Student: The target is the bacterial toxin RelE: MYELILSPDAEKALSKLQRSDRKLFKQIASAIDQLAGDPFLGKPLVENLKGFHSYRVRDYRILYEIENKFLRVLILQIQHRKEVYR
The starting design is a 79-residue minibinder: EEEYEMFYRVRFREGGEVVFLDVFFSTRDKELLEEVLRILKEIAKKVKSLKEARKKFEELEELVKDLGDFLIFPKRPLQ

Backbone model:
């Protein structure tokens, strides 16, 4: 199981959710726990360095980095997905 | 229906510490995603500081804000 670290941006997002939508908070927290167990569940992103992934939970995405060298998952942001149909 | 997603990290050294400026972009237009990535790489080659990079990335964000989901991390503190 990977060590789980939340960025300050991710911590703020979770705190907001815990206060405003407890059911969604629990769903996202459960997803983060699942990522600690298997961080390759998310979609890899195109990047200049490997290790960045995204994972969708309802209308939110969890952006995270896998640091294989240290067996860590860094949760970078939890963000409401913009509805973009252009 | 398919979204194309990218993540780009630029590294800076400030006061002996390594700091990162990260960009996420998601769009339904694969060619736009590739062009945004190309532009980010060009910006990264030219900028000399985190402050300059963030300004340039914010200018790019404004250009594509209606074409995808462009995010810059860490977020700016409110002023």
């Amino acid at each position: 199981m990977y060590e789980l670290i939340l960025s300050p941006d991710a911590e703020k997002a979770l705190s907001k959710l815990q206060r405003s939508d407890r059911k969604l908070f629990k769903q996202i927290a459960s997803a983060i726990d699942q990522l600690a167990g298997d961080p390759f569940l998310g979609k890899p992103l195109v990047e200049n360095l490997k290790g960045f992934h995204s994972y969708r939970v309802r209308d939110y995405r969890i952006l995270y980095e896998i640091e294989n060298k240290f067996l860590r998952v860094l949760i970078l942001q939890i963000q409401h997905r913009k509805e973009v149909y252009r | 229906e398919e979204e194309y997603e990218m993540f780009y990290r630029v590294r800076f050294r400030e006061g002996g510490e390594v700091v990162f400026l990260d960009v996420f972009f998601s769009t339904r237009d694969k060619e736009l995603l590739e062009e945004v990535l190309r532009i980010l790489k060009e910006i990264a080659k030219k900028v000399k500081s985190l402050k300059e990079a963030r300004k340039k990335f914010e200018e790019l964000e404004e250009l594509v804000k209606d074409l995808g989901d462009f995010l810059i991390f860490p977020k700016r503190p409110l002023q």
How does it sit?

Tutor: All structures and binding effects here come from computation, not measurement. The binder's first strand forms backbone hydrogen bonds with target Val46. Its second and third strands lie against RelE's sheet, around Arg61, Leu63 and Gln77, and a loop reaches target Lys82. Each mutant builds on the template, the best design so far, which changes only when predicted binding improves.

Student: Binder Phe24, on the second strand, rests against target Leu45, Arg61 and Leu63. Any binding penalty from Phe24 to Glu?

Tutor: Yes, a large predicted penalty, with no reliable placement of the binder. A carboxylate probably makes a poor partner for two leucines, even beside an arginine.

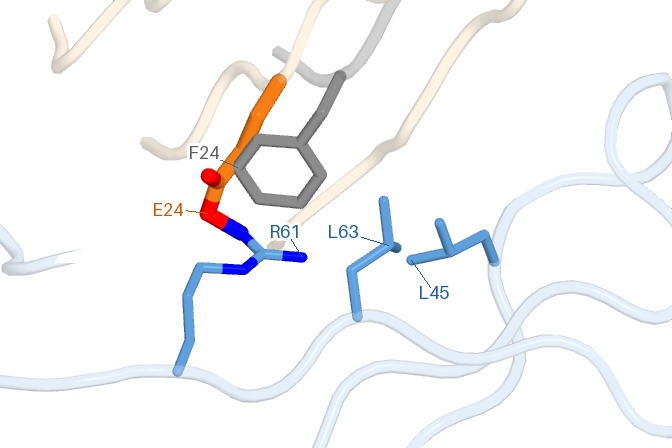
Phe24 to Glu, with the old side chain gray, the new one orange, and target Leu45, Arg61 and Leu63 blue. Here and below, any dashes link polar atoms that lie close in one sampled model; the description keeps to bonds found in a majority of the models.

Student: The backbone of binder Lys65 hydrogen-bonds to target Lys82, and binder Asp69 forms a salt bridge with target Arg61. How do Lys65 to Tyr, Asp69 to Gln and Phe24 to Asp look together?

Tutor: Poor; modelled binding deteriorates sharply, and the arrangement is uncertain. Charge at binder position 24 is again a suspect, though it isn't isolated.

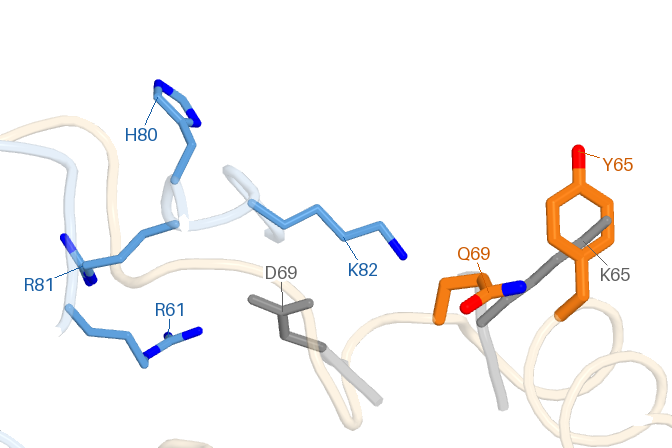
Asp69 to Gln and Lys65 to Tyr, overlaid on the template's pose, near target Arg61 and Lys82.

Student: Binder loop residue Asp66 grazes target Val84. Does Asp66 to Asn improve recognition?

Tutor: No; predicted recognition is about the same, so the template stays. Asn makes no lasting contact, suggesting the charge matters little in this design.

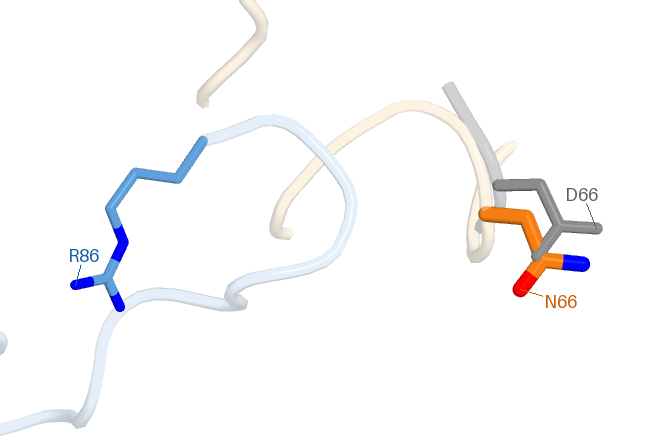
Asp66 to Asn, with target Arg86.

Student: Binder Lys75, on the third strand, only brushes target Gln79. How does affinity change with Lys75 to Leu, Lys65 to Trp and Asp69 to Gln?

Tutor: Predicted affinity rises, making this the template. Trp65 keeps the backbone bond to target Lys82. Gln69 hydrogen-bonds to RelE's Arg61 and the backbone of its His80 and Lys82. Leu75 skims target Ser7, Leu74 and Leu76, while binder Leu78 settles against target Ile5 and Leu74. Added nonpolar contact may help, but no single replacement can be credited.

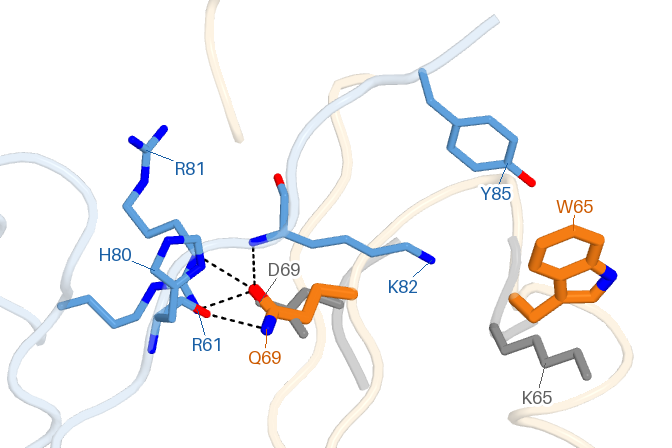
Asp69 to Gln and Lys65 to Trp, near target Arg61, His80 and Lys82.

Student: Binder Met6, on the first strand, touches target Val46. Any penalty from Met6 to Trp?

Tutor: Yes, a heavy one is predicted. Trp reaches target Val46 and Glu47, but binder Glu5 loses its backbone bond to that valine while gaining a salt bridge to target Arg56. The bulky ring may disturb the strand pairing.

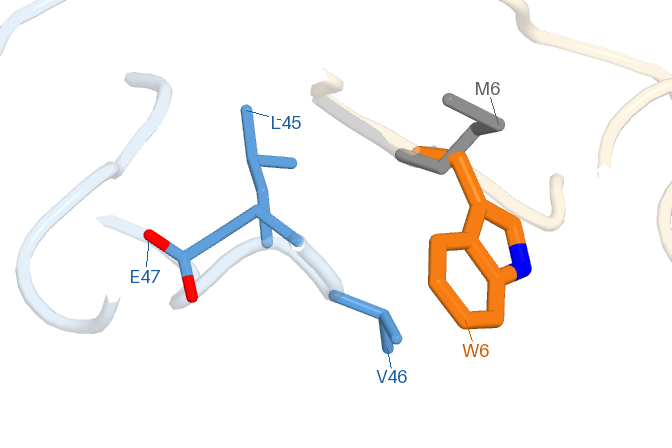
Met6 to Trp, beside target Leu45, Val46 and Glu47.

Student: Binder Phe73, on the third strand, lies against target Leu63 and Gln77. How does Phe73 to Leu look alongside Phe24 to Gln?

Tutor: Computed binding deteriorates badly, without a dependable pose. Removing both rings probably leaves RelE's leucines poorly covered.

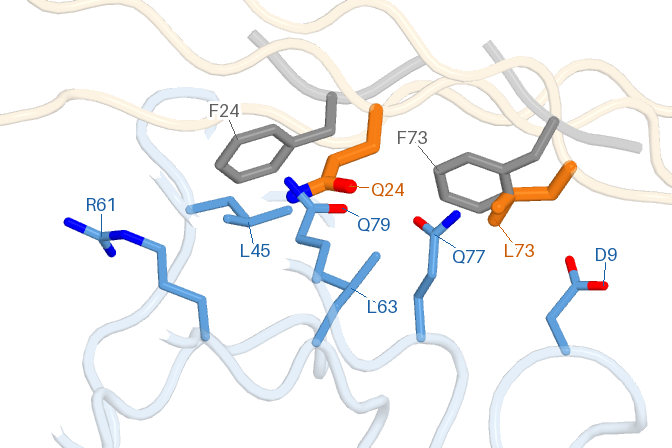
Phe24 to Gln and Phe73 to Leu, near target Leu45, Leu63 and Gln77.

Student: Does Phe24 to Trp improve recognition at the target's Leu45, Arg61 and Leu63 patch?

Tutor: No, predicted recognition worsens greatly, and no clear binding mode emerges. Being aromatic seems insufficient; the double ring may be too large.

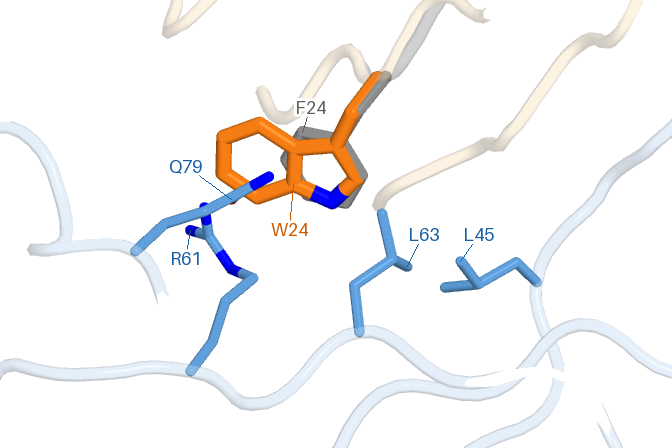
Phe24 to Trp, overlaid on the template's pose, with target Leu45, Arg61 and Leu63.

Student: Binder Asp66 now skims target Lys82 and Tyr85, and binder Pro74 grazes target Asp9. What do Asp66 to Gln and Pro74 to Lys do to affinity?

Tutor: They are expected to lower it steeply, and the pose is unresolved. Such faint contacts don't explain that; perhaps proline's rigidity shapes the third strand.

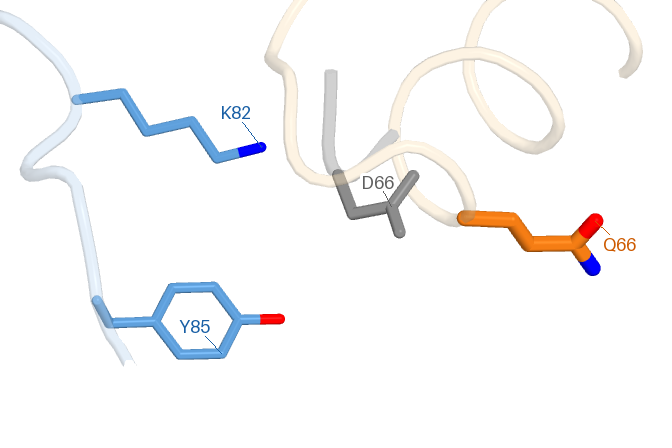
Asp66 to Gln, overlaid on the template's pose, near target Lys82 and Tyr85.

Student: Binder Phe7 nestles among target Leu45, Phe52, Leu63 and Leu76, while binder Leu78 meets target Ile5 and Leu74. Any penalty from Phe7 to Lys with Leu78 to Trp?

Tutor: A severe predicted penalty, with no trustworthy placement. Lysine probably suits that greasy patch badly, though tryptophan could also crowd its neighbours.

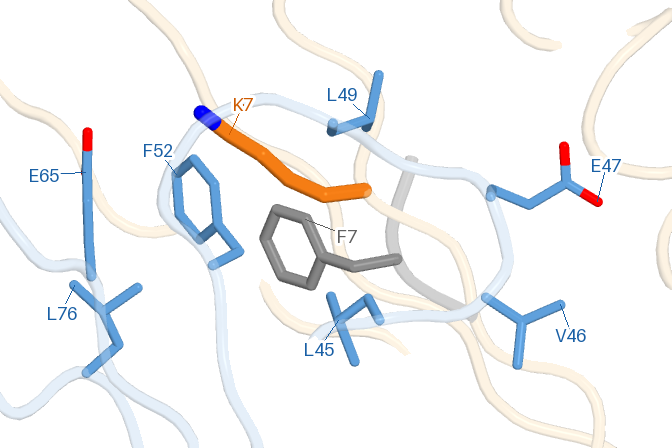
Phe7 to Lys, among target Leu45, Phe52 and Leu76.

Student: Binder Trp65 and Gly68 both bond to target Lys82 through their backbones. How do Trp65 to Tyr, Gly68 to Gln and Phe24 to Glu look?

Tutor: Poor; modelled binding falls a long way, and the complex is ill-defined. Glu24 might account for that by itself, so the loop replacements are hard to judge.

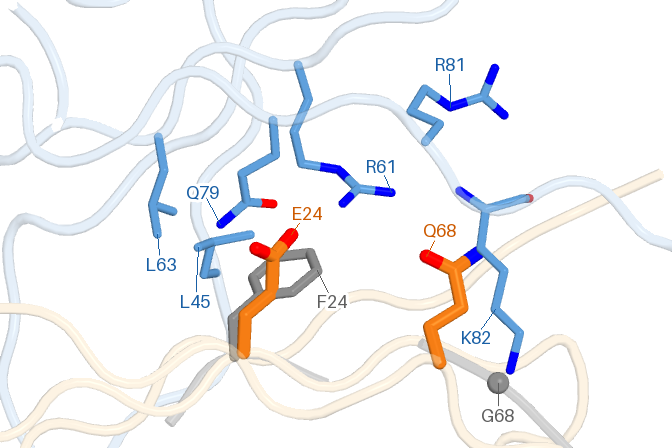
Phe24 to Glu and Gly68 to Gln, overlaid on the template's pose, near target Arg61, Leu63 and Lys82.

Student: Does Phe24 to Glu alone, facing those same leucines and arginine, improve this template's recognition?

Tutor: No, predicted recognition is again far worse, with no settled pose. The template's gains apparently cannot make up for losing the ring.

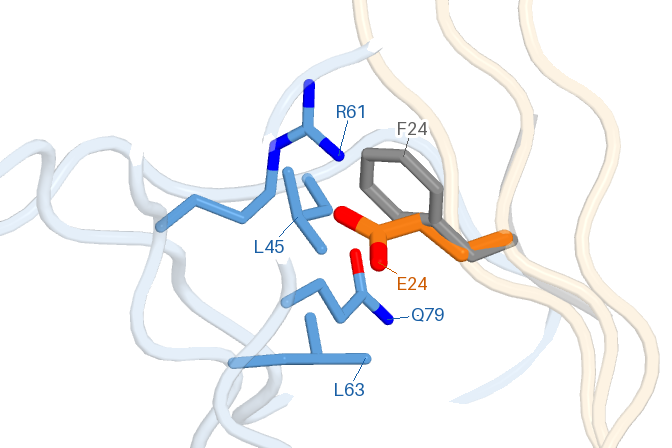
Phe24 to Glu, overlaid on the template's pose, with target Leu45, Arg61 and Leu63.

Student: Binder Gln69 bonds to target Arg61, His80 and Lys82, and the binder's terminal Gln79 brushes target Arg72. How do Gln69 to Glu and Gln79 to Trp change affinity?

Tutor: They lower predicted affinity. Glu69 forms a salt bridge with target Arg61, and Trp79 leans on target Arg72 and Leu74. However, binder Gly68, Leu71 and Leu78 lose contacts with target Lys82, Gln79 and Leu74, respectively. Those losses may outweigh the gains.

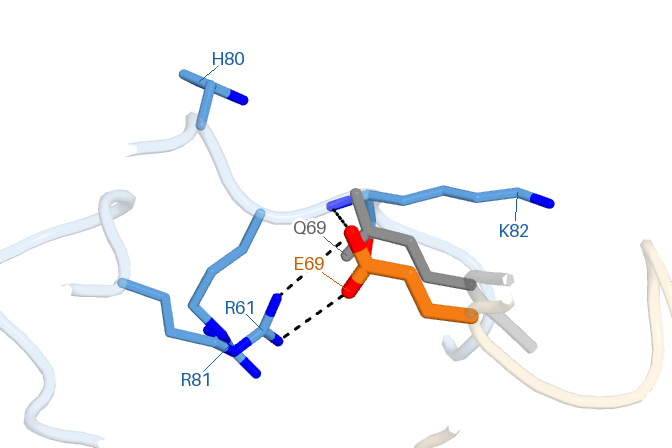
Gln69 to Glu, near target Arg61, His80 and Lys82.

Student: Binder Phe7 and Phe24 both touch target Leu45 and Leu63. Any penalty from Phe7 to Met with Phe24 to Tyr?

Tutor: None; it's a predicted bonus, and this becomes the template. Met7 makes a narrower contact, against target Phe52. Tyr24 preserves the ring's packing and adds a hydrogen bond to target Arg61, while binder Glu5 pairs with target Lys43. The hydroxyl plausibly helps, though the replacements arrive together.

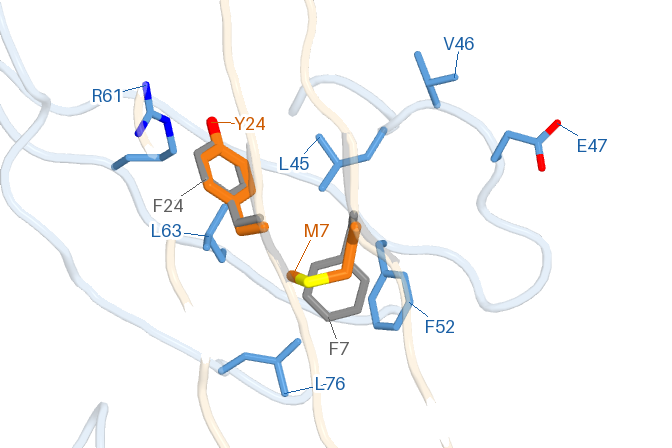
Phe7 to Met and Phe24 to Tyr, with target Leu45, Phe52, Arg61 and Leu63.

Student: Binder Leu67 grazes target Arg86, and binder Phe73 rests on target Gln77. How do Leu67 to Phe, Phe73 to Asn and Tyr24 to Gln look?

Tutor: Computed binding deteriorates drastically, leaving the placement doubtful. As before, losing both rings probably strips away important packing.

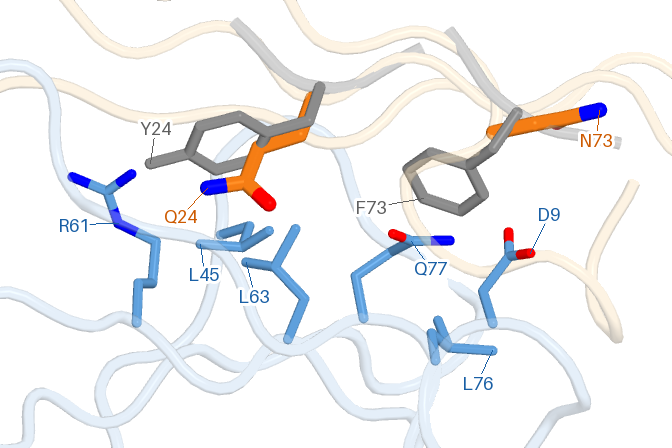
Tyr24 to Gln and Phe73 to Asn, overlaid on the template's pose, near target Arg61, Leu63 and Gln77.

Student: Binder Arg9 lies on target Phe52 and pairs with target Glu65. Does Arg9 to Tyr improve recognition, together with Gly68 to Asp beside target Lys82?

Tutor: No, predicted recognition worsens greatly, without a convincing pose. Losing the salt bridge or glycine's backbone freedom could be responsible.

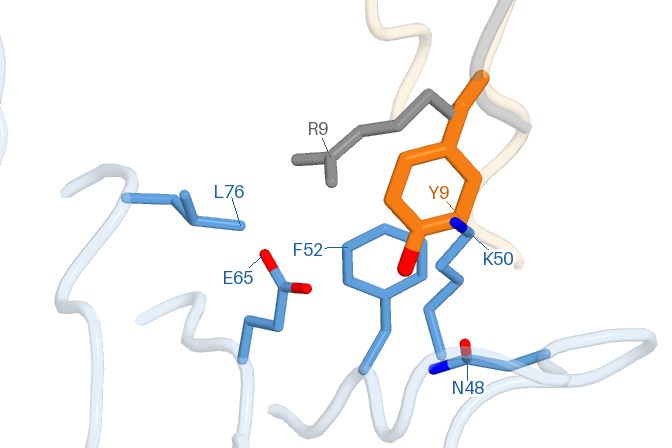
Arg9 to Tyr, overlaid on the template's pose, near target Phe52 and Glu65.

Student: Binder Tyr24 and Gln69 both hydrogen-bond to target Arg61. How do Tyr24 to Phe and Gln69 to Asp change affinity?

Tutor: Predicted affinity is essentially unchanged, so the template stays. Phe24 keeps the packing without the hydrogen bond, and Asp69 restores the salt bridge to that arginine. The effects may cancel.

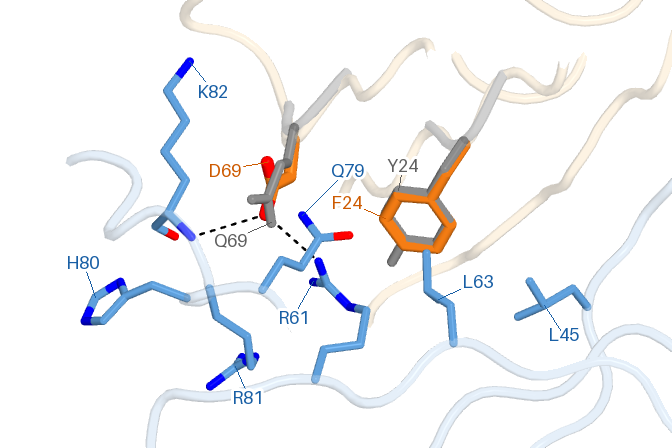
Gln69 to Asp and Tyr24 to Phe, near target Leu45, Arg61 and Lys82.

Student: Any penalty from Gln69 to Asp alone, given glutamine's bonds to target Arg61, His80 and Lys82?

Tutor: None; predicted binding improves, and the replacement is kept. Asp69 gives up the bond to target His80, but forms the salt bridge and still holds the backbone of target Lys82. Binder Asp66 also settles against target Arg86. Charge pairing through a short side chain seems to suit this site. Since only position 24 differs from the previous mutant, the comparison also favors Tyr over Phe.

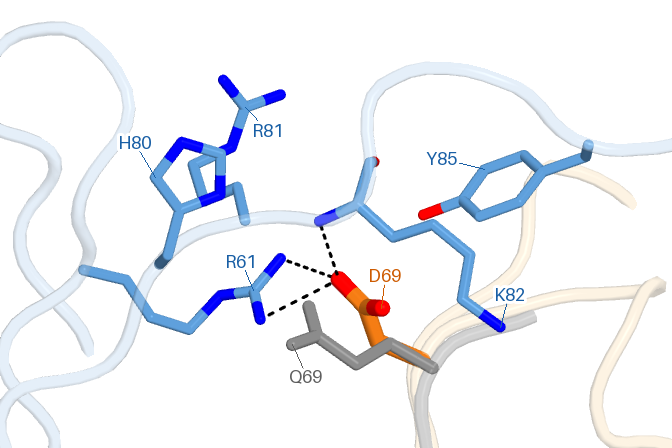
Gln69 to Asp, near target Arg61, His80 and Lys82.

Student: Which design is best overall?

Tutor: That last mutant, predicted to bind far better than the start, with a confidently modelled interface. It carries Met7, Tyr24, Trp65 and Leu75, with the original Asp69 restored.
Its sequence is: EEEYEMMYRVRFREGGEVVFLDVYFSTRDKELLEEVLRILKEIAKKVKSLKEARKKFEELEELVWDLGDFLIFPLRPLQ

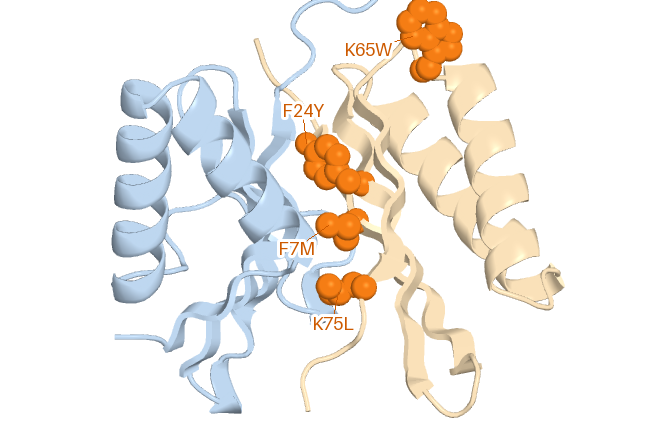
The final complex, with RelE pale blue, the binder pale orange, and side chains that differ from the start as orange spheres.

Student: So what does RelE want from a binder?

Tutor: The predictions favor a single aromatic ring at binder position 24, preferably Tyr, covering target Leu45 and Leu63 and bonding to target Arg61. They favor Asp at binder position 69 to pair with that arginine. The best model also bonds its first strand to target Val46, sets nonpolar Met7, Phe73 and Leu78 against RelE's sheet, and pairs its Arg9 with target Glu65, though those contributions aren't isolated.

The predictions argue against Glu or Trp at binder position 24 and Trp at 6. Asp or Gln at 24, Lys at 7, and replacing binder Arg9, Gly68, Phe73 or Pro74 also look risky, but that evidence comes only from combined replacements.